The target is a cupin 2 conserved barrel domain-containing protein from Alcanivorax: MALNVTGCSTASHAQHKSAHVTSPDQYRVLLENDQVLVLEMVLEPGESDRPHDHRDETVYFQKGGSLRITLPGGDAMDVTVPDGHVMWHKAWSHQVTNTGSEPVMAIIVEEKP

The starting design is a 78-residue minibinder: DEIISEIIKKDKNYATIFHARKEGDKIKVLQVIAFFEDKGKFVIYAVVLRENLTLKEFEEFKKEFLKEYEELKKKFKQ

The predicted pose of the binder on its target:
């Protein structure tokens, strides 16, 4: 039986690539238990992390700035966030670059399933 | 999932976040308390995740959070 299986990418959803694993120079674990993973993110001016996955997340930007967020497939968006900005986003994957002239620092809380 | 409340309280020395959303017929609340010490180190005091709340429970918890925030504000403005 000859089935076309050229879409092997469908298996990519089986493996979660956490930010602190893929980008340990930019993300460190502050706290982890069976309900949450809490990360500190620091991106210096011009710095990029590597593509990574987030579970449902709440992000507090202690130090804001200008970021470029690139999605799988290459679409990108530029955002500027003020100090103290909070965002929530359902699980997603991306890569982030600090396009500004100041460090960006965030606390990220991911909710475990 | 539908966001039904986002409350951010921050001051010079701390931030606290109350985020709530619906998951089906139930409500999930995440509360985060974060602080800076005088030496510039970032410290997290508490992360609380409450699941499976009814609307009534959520409203009562929201009121309690707002009262607790006023007490936290006094404690950390010293």
């Amino acid at each position: 039986m000859a089935l076309n299986v050229t879409g092997c990418s469908t298996a990519s959803h089986a493996q979660h690539k956490s930010a602190h694993v893929t980008s340990p120079d930019q993300y460190r674990v502050l706290l982890e238990n069976d309900q949450v993973l809490v990360l500190e993110m620091v991106l210096e001016p011009g710095e990029s992390d590597r593509p990574h996955d987030h579970r449902d997340e709440t992000v507090y930007f202690q130090k804001g700035g200008s970021l470029r967020i690139t999605l799988p497939g290459g679409d990108a968006m530029d955002v500027t966030v003020p100090d103290g900005h909070v965002m929530w986003h359902k699980a997603w994957s991306h890569q982030v670059t600090n396009t500004g002239s100041e460090p960006v620092m965030a606390i990220i809380v991911e909710e475990k399933p | 999932d539908e966001i039904i409340s986002e409350i951010i309280k921050k001051d010079k020395n701390y931030a606290t976040i109350f985020h709530a959303r619906k998951e089906g017929d139930k409500i999930k609340v995440l509360q985060v308390i974060a602080f800076f010490e005088d030496k510039g180190k970032f410290v997290i005091y508490a992360v609380v995740l409450r699941e499976n709340l009814t609307l009534k429970e959520f409203e009562e918890f929201k009121k309690e959070f707002l009262k607790e925030y006023e007490e936290l504000k006094k404690k950390f403005k010293q």

The site lies mostly on the target's strands. It combines aliphatic residues (L30, L31, V36, V38, V86, I107, V109) and aromatic ones (Y60, W88) with polar and acidic neighbours such as T58, Q62, D56 and E111. All structures and outcomes here are computed predictions about the interface, not measurements. Each design makes one substitution in the binder and is compared with the running best.

Q: With E6F, is the binder predicted to become less sticky toward the target?

A: No, about equally sticky. E6, on the binder's first strand, has no lasting contact, and phenylalanine only grazes target V86. The pose shifts, trading some contacts for others, and the starting design stays the running best.

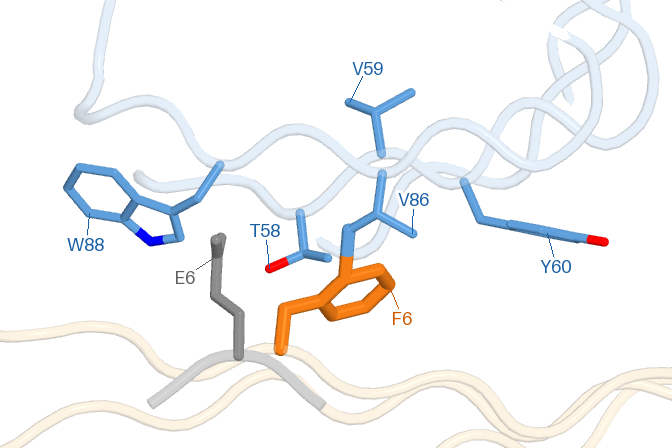
E6F near target Y60, V86 and W88, with the old side chain gray, the new one orange and target residues blue. The close-ups each come from a single predicted structure, whose polar contacts are dashed; the text goes by what most predictions agree on, which may be fewer bonds.

Q: Is R21E expected to improve binding, or is it a liability?

A: It's a large liability. R21, on the binder's second strand, lies against target W88 and forms a salt bridge with E111. Glutamate probably turns that attraction into repulsion, and no reliable pose emerges.

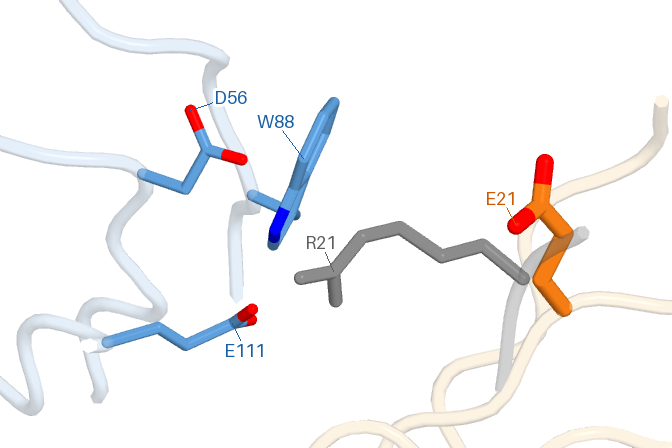
R21E with target D56, W88 and E111.

Q: Is I44V a predicted gain or loss for binding?

A: Seemingly a loss. On the binder's fourth strand, I44 touches target L30 and V38, while the shorter valine reaches only L30. A new backbone hydrogen bond from binder F42 to target E40 apparently cannot make up for the looser fit.

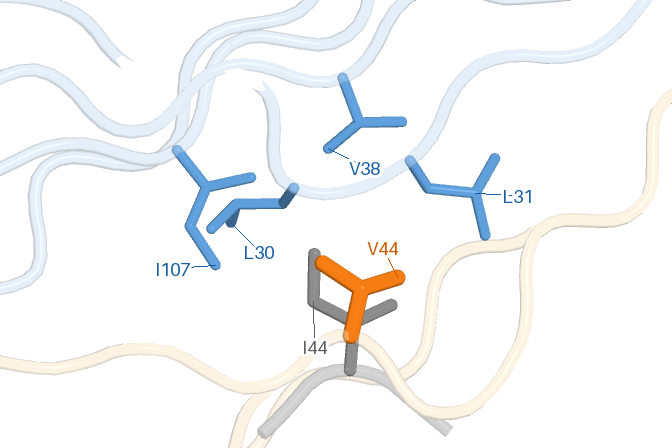
I44V with target L30, L31, V38 and I107.

Q: Does I17G make the modelled binder less sticky?

A: Yes, far less. The binder's second-strand I17 rests against target Y60 and V86. Glycine removes that hydrophobic side chain and tends to destabilize strands, which may be why the binder finds no dependable placement.

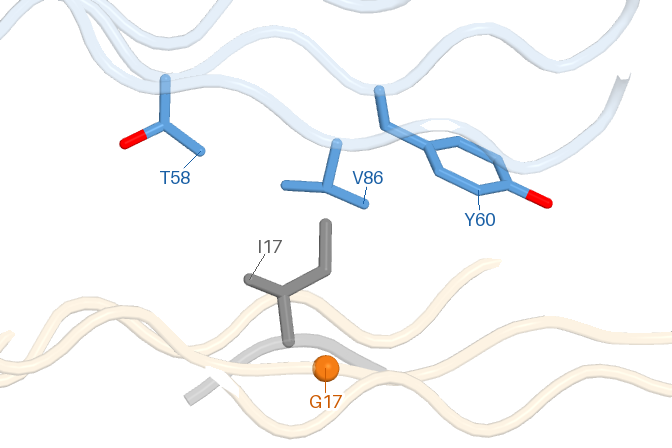
I17G with target T58, Y60 and V86.

Q: Does V32L improve predicted binding, or is it a liability?

A: It improves binding. V32, on the binder's third strand, only brushes target V109, whereas the longer leucine settles against I107 and V109, apparently filling hydrophobic space. Binder V47 also gains contact with target L31 and V38, and binder L49 forms a backbone hydrogen bond to target Q35. This design becomes the running best.

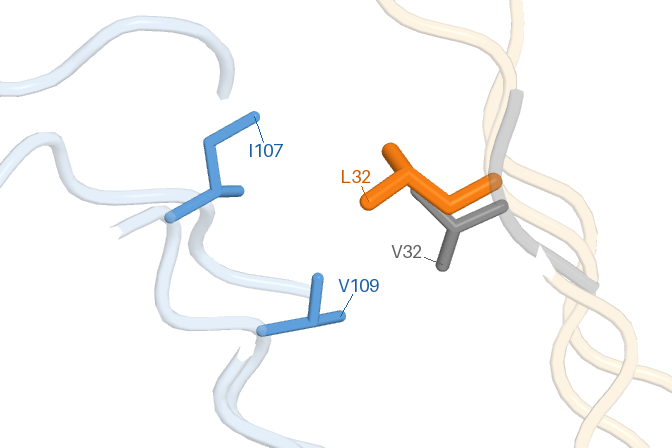
V32L with target I107 and V109.

Q: Would L49Y be a gain or a loss for computed binding?

A: Seemingly a heavy loss. Besides its backbone bond, the binder's fourth-strand L49 nestles against target Q35, V36 and E111. With tyrosine the pose becomes uncertain, perhaps because the rigid ring is too bulky here.

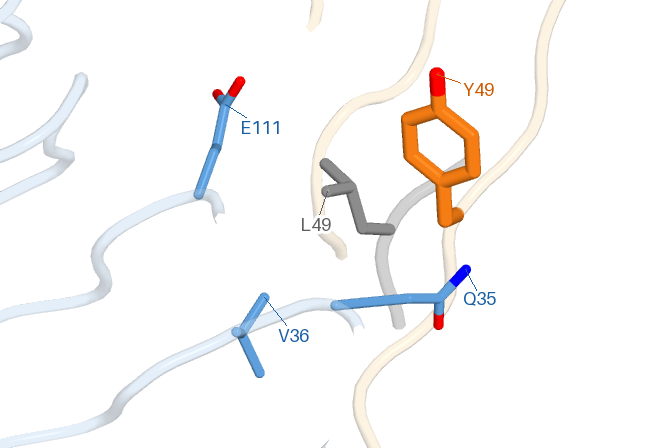
L49Y with target Q35, V36 and E111.

Q: With K10N, should we expect a less sticky binder?

A: No, a stickier one. On the binder's first strand, K10 touches target G84. Asparagine instead lies against Y60 and hydrogen-bonds to it, so a short amide seems well matched to this tyrosine. K10N joins V32L in the running best.

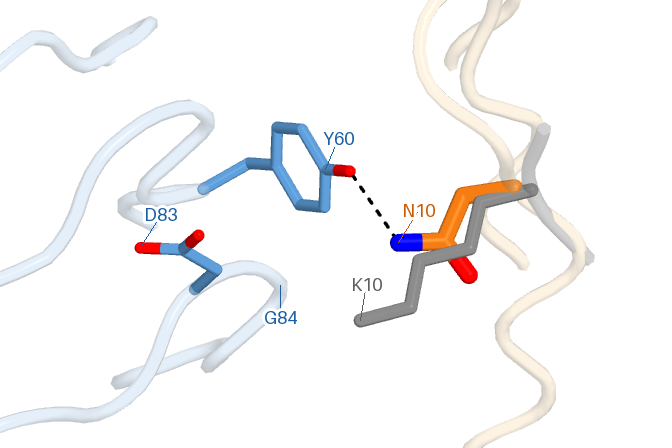
K10N with target Y60, D83 and G84.

Q: Does L30T help binding in the prediction, or is it a liability?

A: It's a serious liability. The binder's own L30, on its third strand, covers target T58 and V109. Threonine is shorter and more polar, likely a poor cover for that surface, and the complex cannot be placed with confidence.

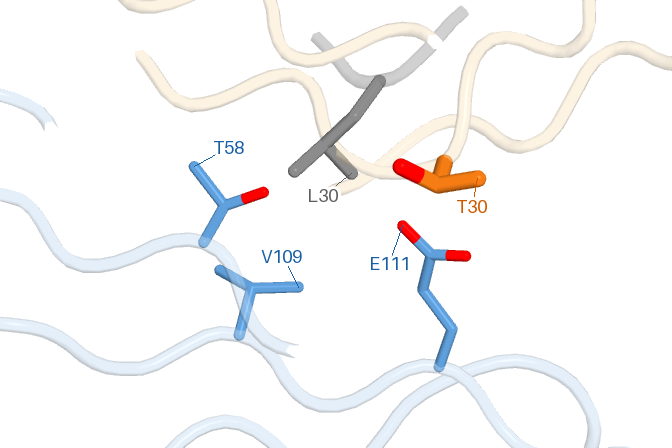
L30T laid onto the earlier design's pose, with target T58, V109 and E111.

Q: Is L30K a gain or a loss for predicted binding?

A: Seemingly a large loss, with no trustworthy pose. Lysine has length, but it brings a charge to where leucine meets target T58 and V109. Together with threonine, it suggests that this position needs a nonpolar side chain.

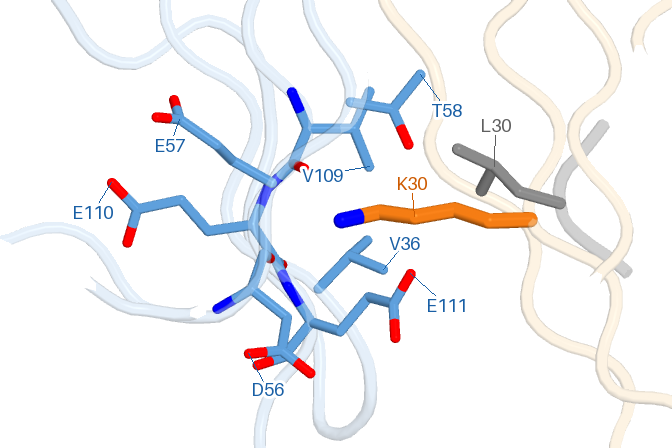
L30K laid onto the earlier design's pose, with target residues including D56, T58, V109 and E111.

Q: Is the R21F variant predicted to be less sticky?

A: Yes, much less. Phenylalanine keeps the contact with target W88 but cannot form arginine's salt bridge to E111, and binder L49 loses target V36. Binder E23 no longer sits near the like charges of target D56 and E111, but that relief appears insufficient.

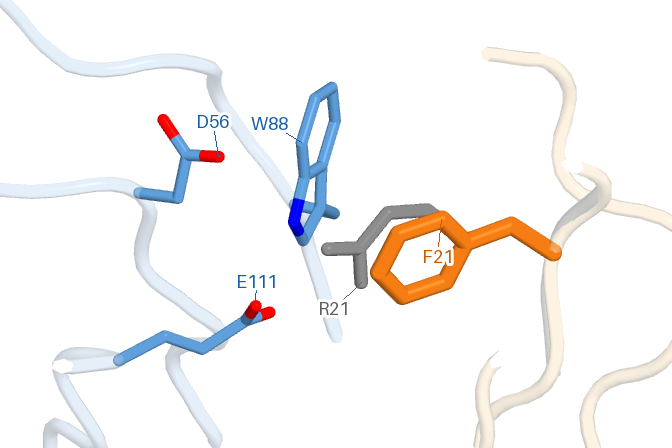
R21F with target D56, W88 and E111.

Q: Does L49V improve modelled binding, or count against it?

A: It counts against it. Valine preserves the backbone bond and contact with target Q35, but loses V36 and E111. With valine seemingly too short and tyrosine too large, leucine looks the best fit of the three.

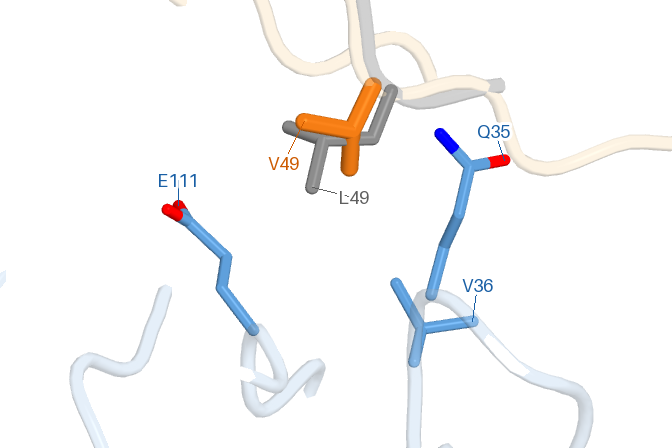
L49V with target Q35, V36 and E111.

Q: Would you call Y45K a predicted gain or loss?

A: Seemingly a gain. Neither tyrosine nor lysine at this position on the binder's fourth strand keeps a hold on the target. The only new interaction puts binder D1 near the like charge of target D56, so the contacts don't explain the result. The running best now carries V32L, K10N and Y45K.

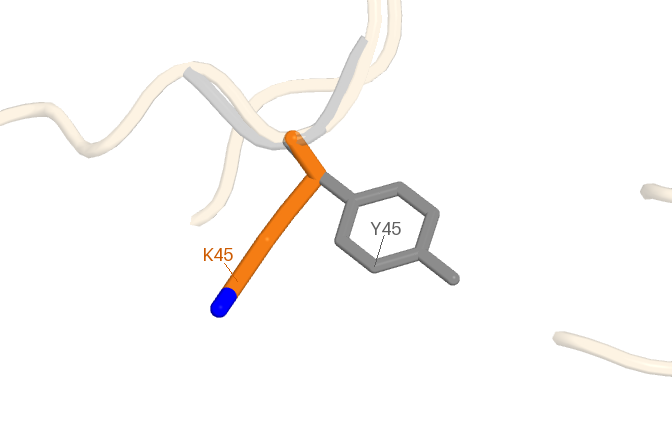
Y45K, with no target residue close enough to be drawn.

Q: Does R21W leave the binder less sticky in the prediction?

A: Yes, far less, and no convincing pose remains. Tryptophan offers a broad ring but no charge to pair with target E111. All three replacements for R21 give up its positive charge, which points to the salt bridge as important.

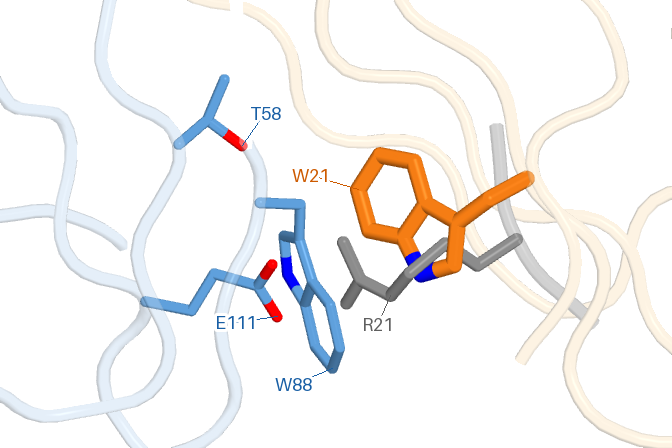
R21W with target T58, W88 and E111.

Q: Is I3L predicted to improve binding, or to be a liability?

A: It's a liability. The binder's first-strand I3 just skims target W88, and leucine loses that touch. So faint a contact explains little, though leucine's lower preference for strands may contribute.

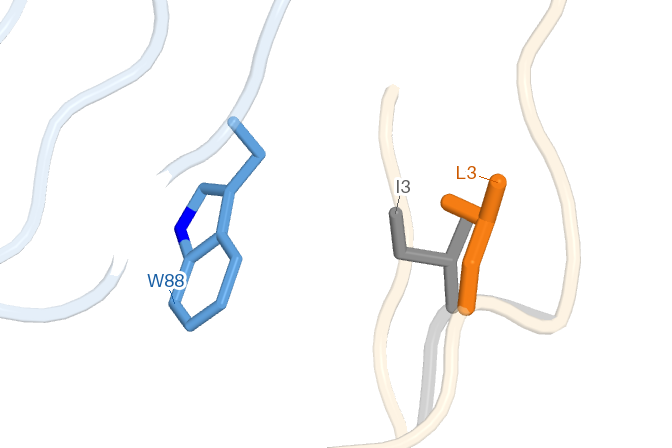
I3L with target W88.

Q: Is F42Y a gain or a loss for expected binding?

A: Seemingly a loss. The binder's fourth-strand F42 sits among target L30, E40, Q62, A106 and I107. Tyrosine adds a hydrogen bond to Q62 and reaches M105, but leaves L30 and A106. Accommodating the hydroxyl may draw the ring out of a better seat.

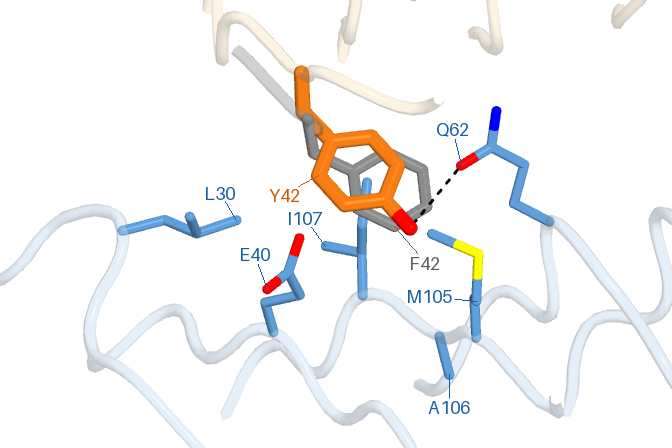
F42Y with target L30, E40, Q62, M105, A106 and I107.

Q: With F36P, does the binder's predicted stickiness drop?

A: Yes, sharply. The binder's third-strand F36 leans on target Q62, which proline hardly reaches, and binder F42 loses target A106. Proline also lacks a backbone NH, so it may distort the strand.

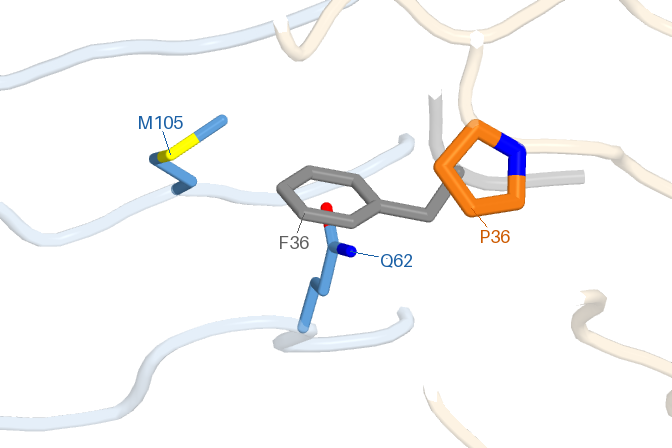
F36P with target Q62 and M105.

Q: Does H19R improve computed binding, or is it a liability?

A: It's a major liability. Like histidine, arginine on the binder's second strand touches target W88, and it adds a hydrogen bond to T58, while binder E6 loses target V86. These changes don't readily explain so large a drop, though the compact ring may simply fit better.

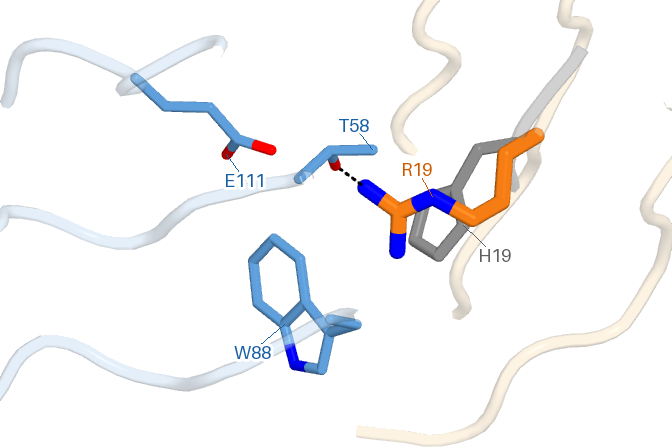
H19R with target T58, W88 and E111.

Q: Is I17A predicted to be a gain or a loss?

A: Seemingly a steep loss. Alanine gives up isoleucine's contact with target Y60 and scarcely meets V86, while binder E6 and V47 lose target V86 and V38, respectively. As with glycine, too little hydrophobic bulk is the likely cause.

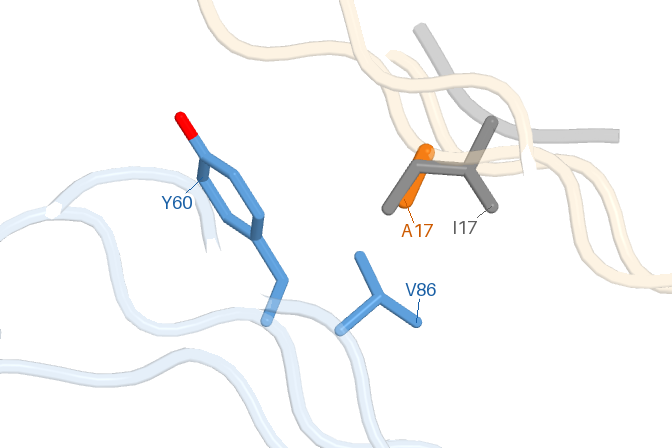
I17A with target Y60 and V86.

The best design overall carries K10N/V32L/Y45K, has a confidently modelled interface and is predicted to bind far better than the start: DEIISEIIKNDKNYATIFHARKEGDKIKVLQLIAFFEDKGKFVIKAVVLRENLTLKEFEEFKKEFLKEYEELKKKFKQ

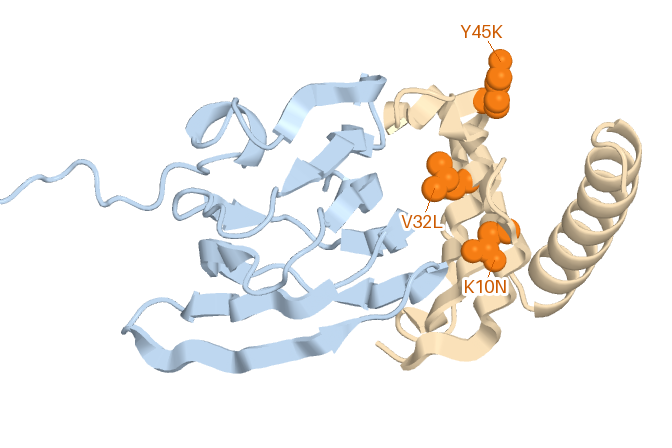
The whole final complex, with the target pale blue, the binder pale orange and side chains that differ from the start as orange spheres.

Q: What does this target want from a binder?

A: The predictions favor hydrophobic side chains sized to fit its strands. These include binder I17 against target Y60 and V86, binder L30 and L32 over target V109, binder I44 against target L30 and V38, and binder L49 by target V36 and E111. They also favor rings at binder F36 and F42 near target Q62, and at binder H19 beside target W88.

The favored polar contacts are specific: binder N10 hydrogen-bonds to target Y60, and binder R21 pairs with target E111 while touching W88. Lysine is preferred to tyrosine at binder position 45, for reasons that remain unclear.

In the binder, the predictions argue against shrinking I17, I44 or L49, making L30 polar, removing the positive charge of R21, and putting tyrosine at 49 or proline at 36. An added hydrogen bond does not guarantee better predicted binding, as F42Y and H19R show.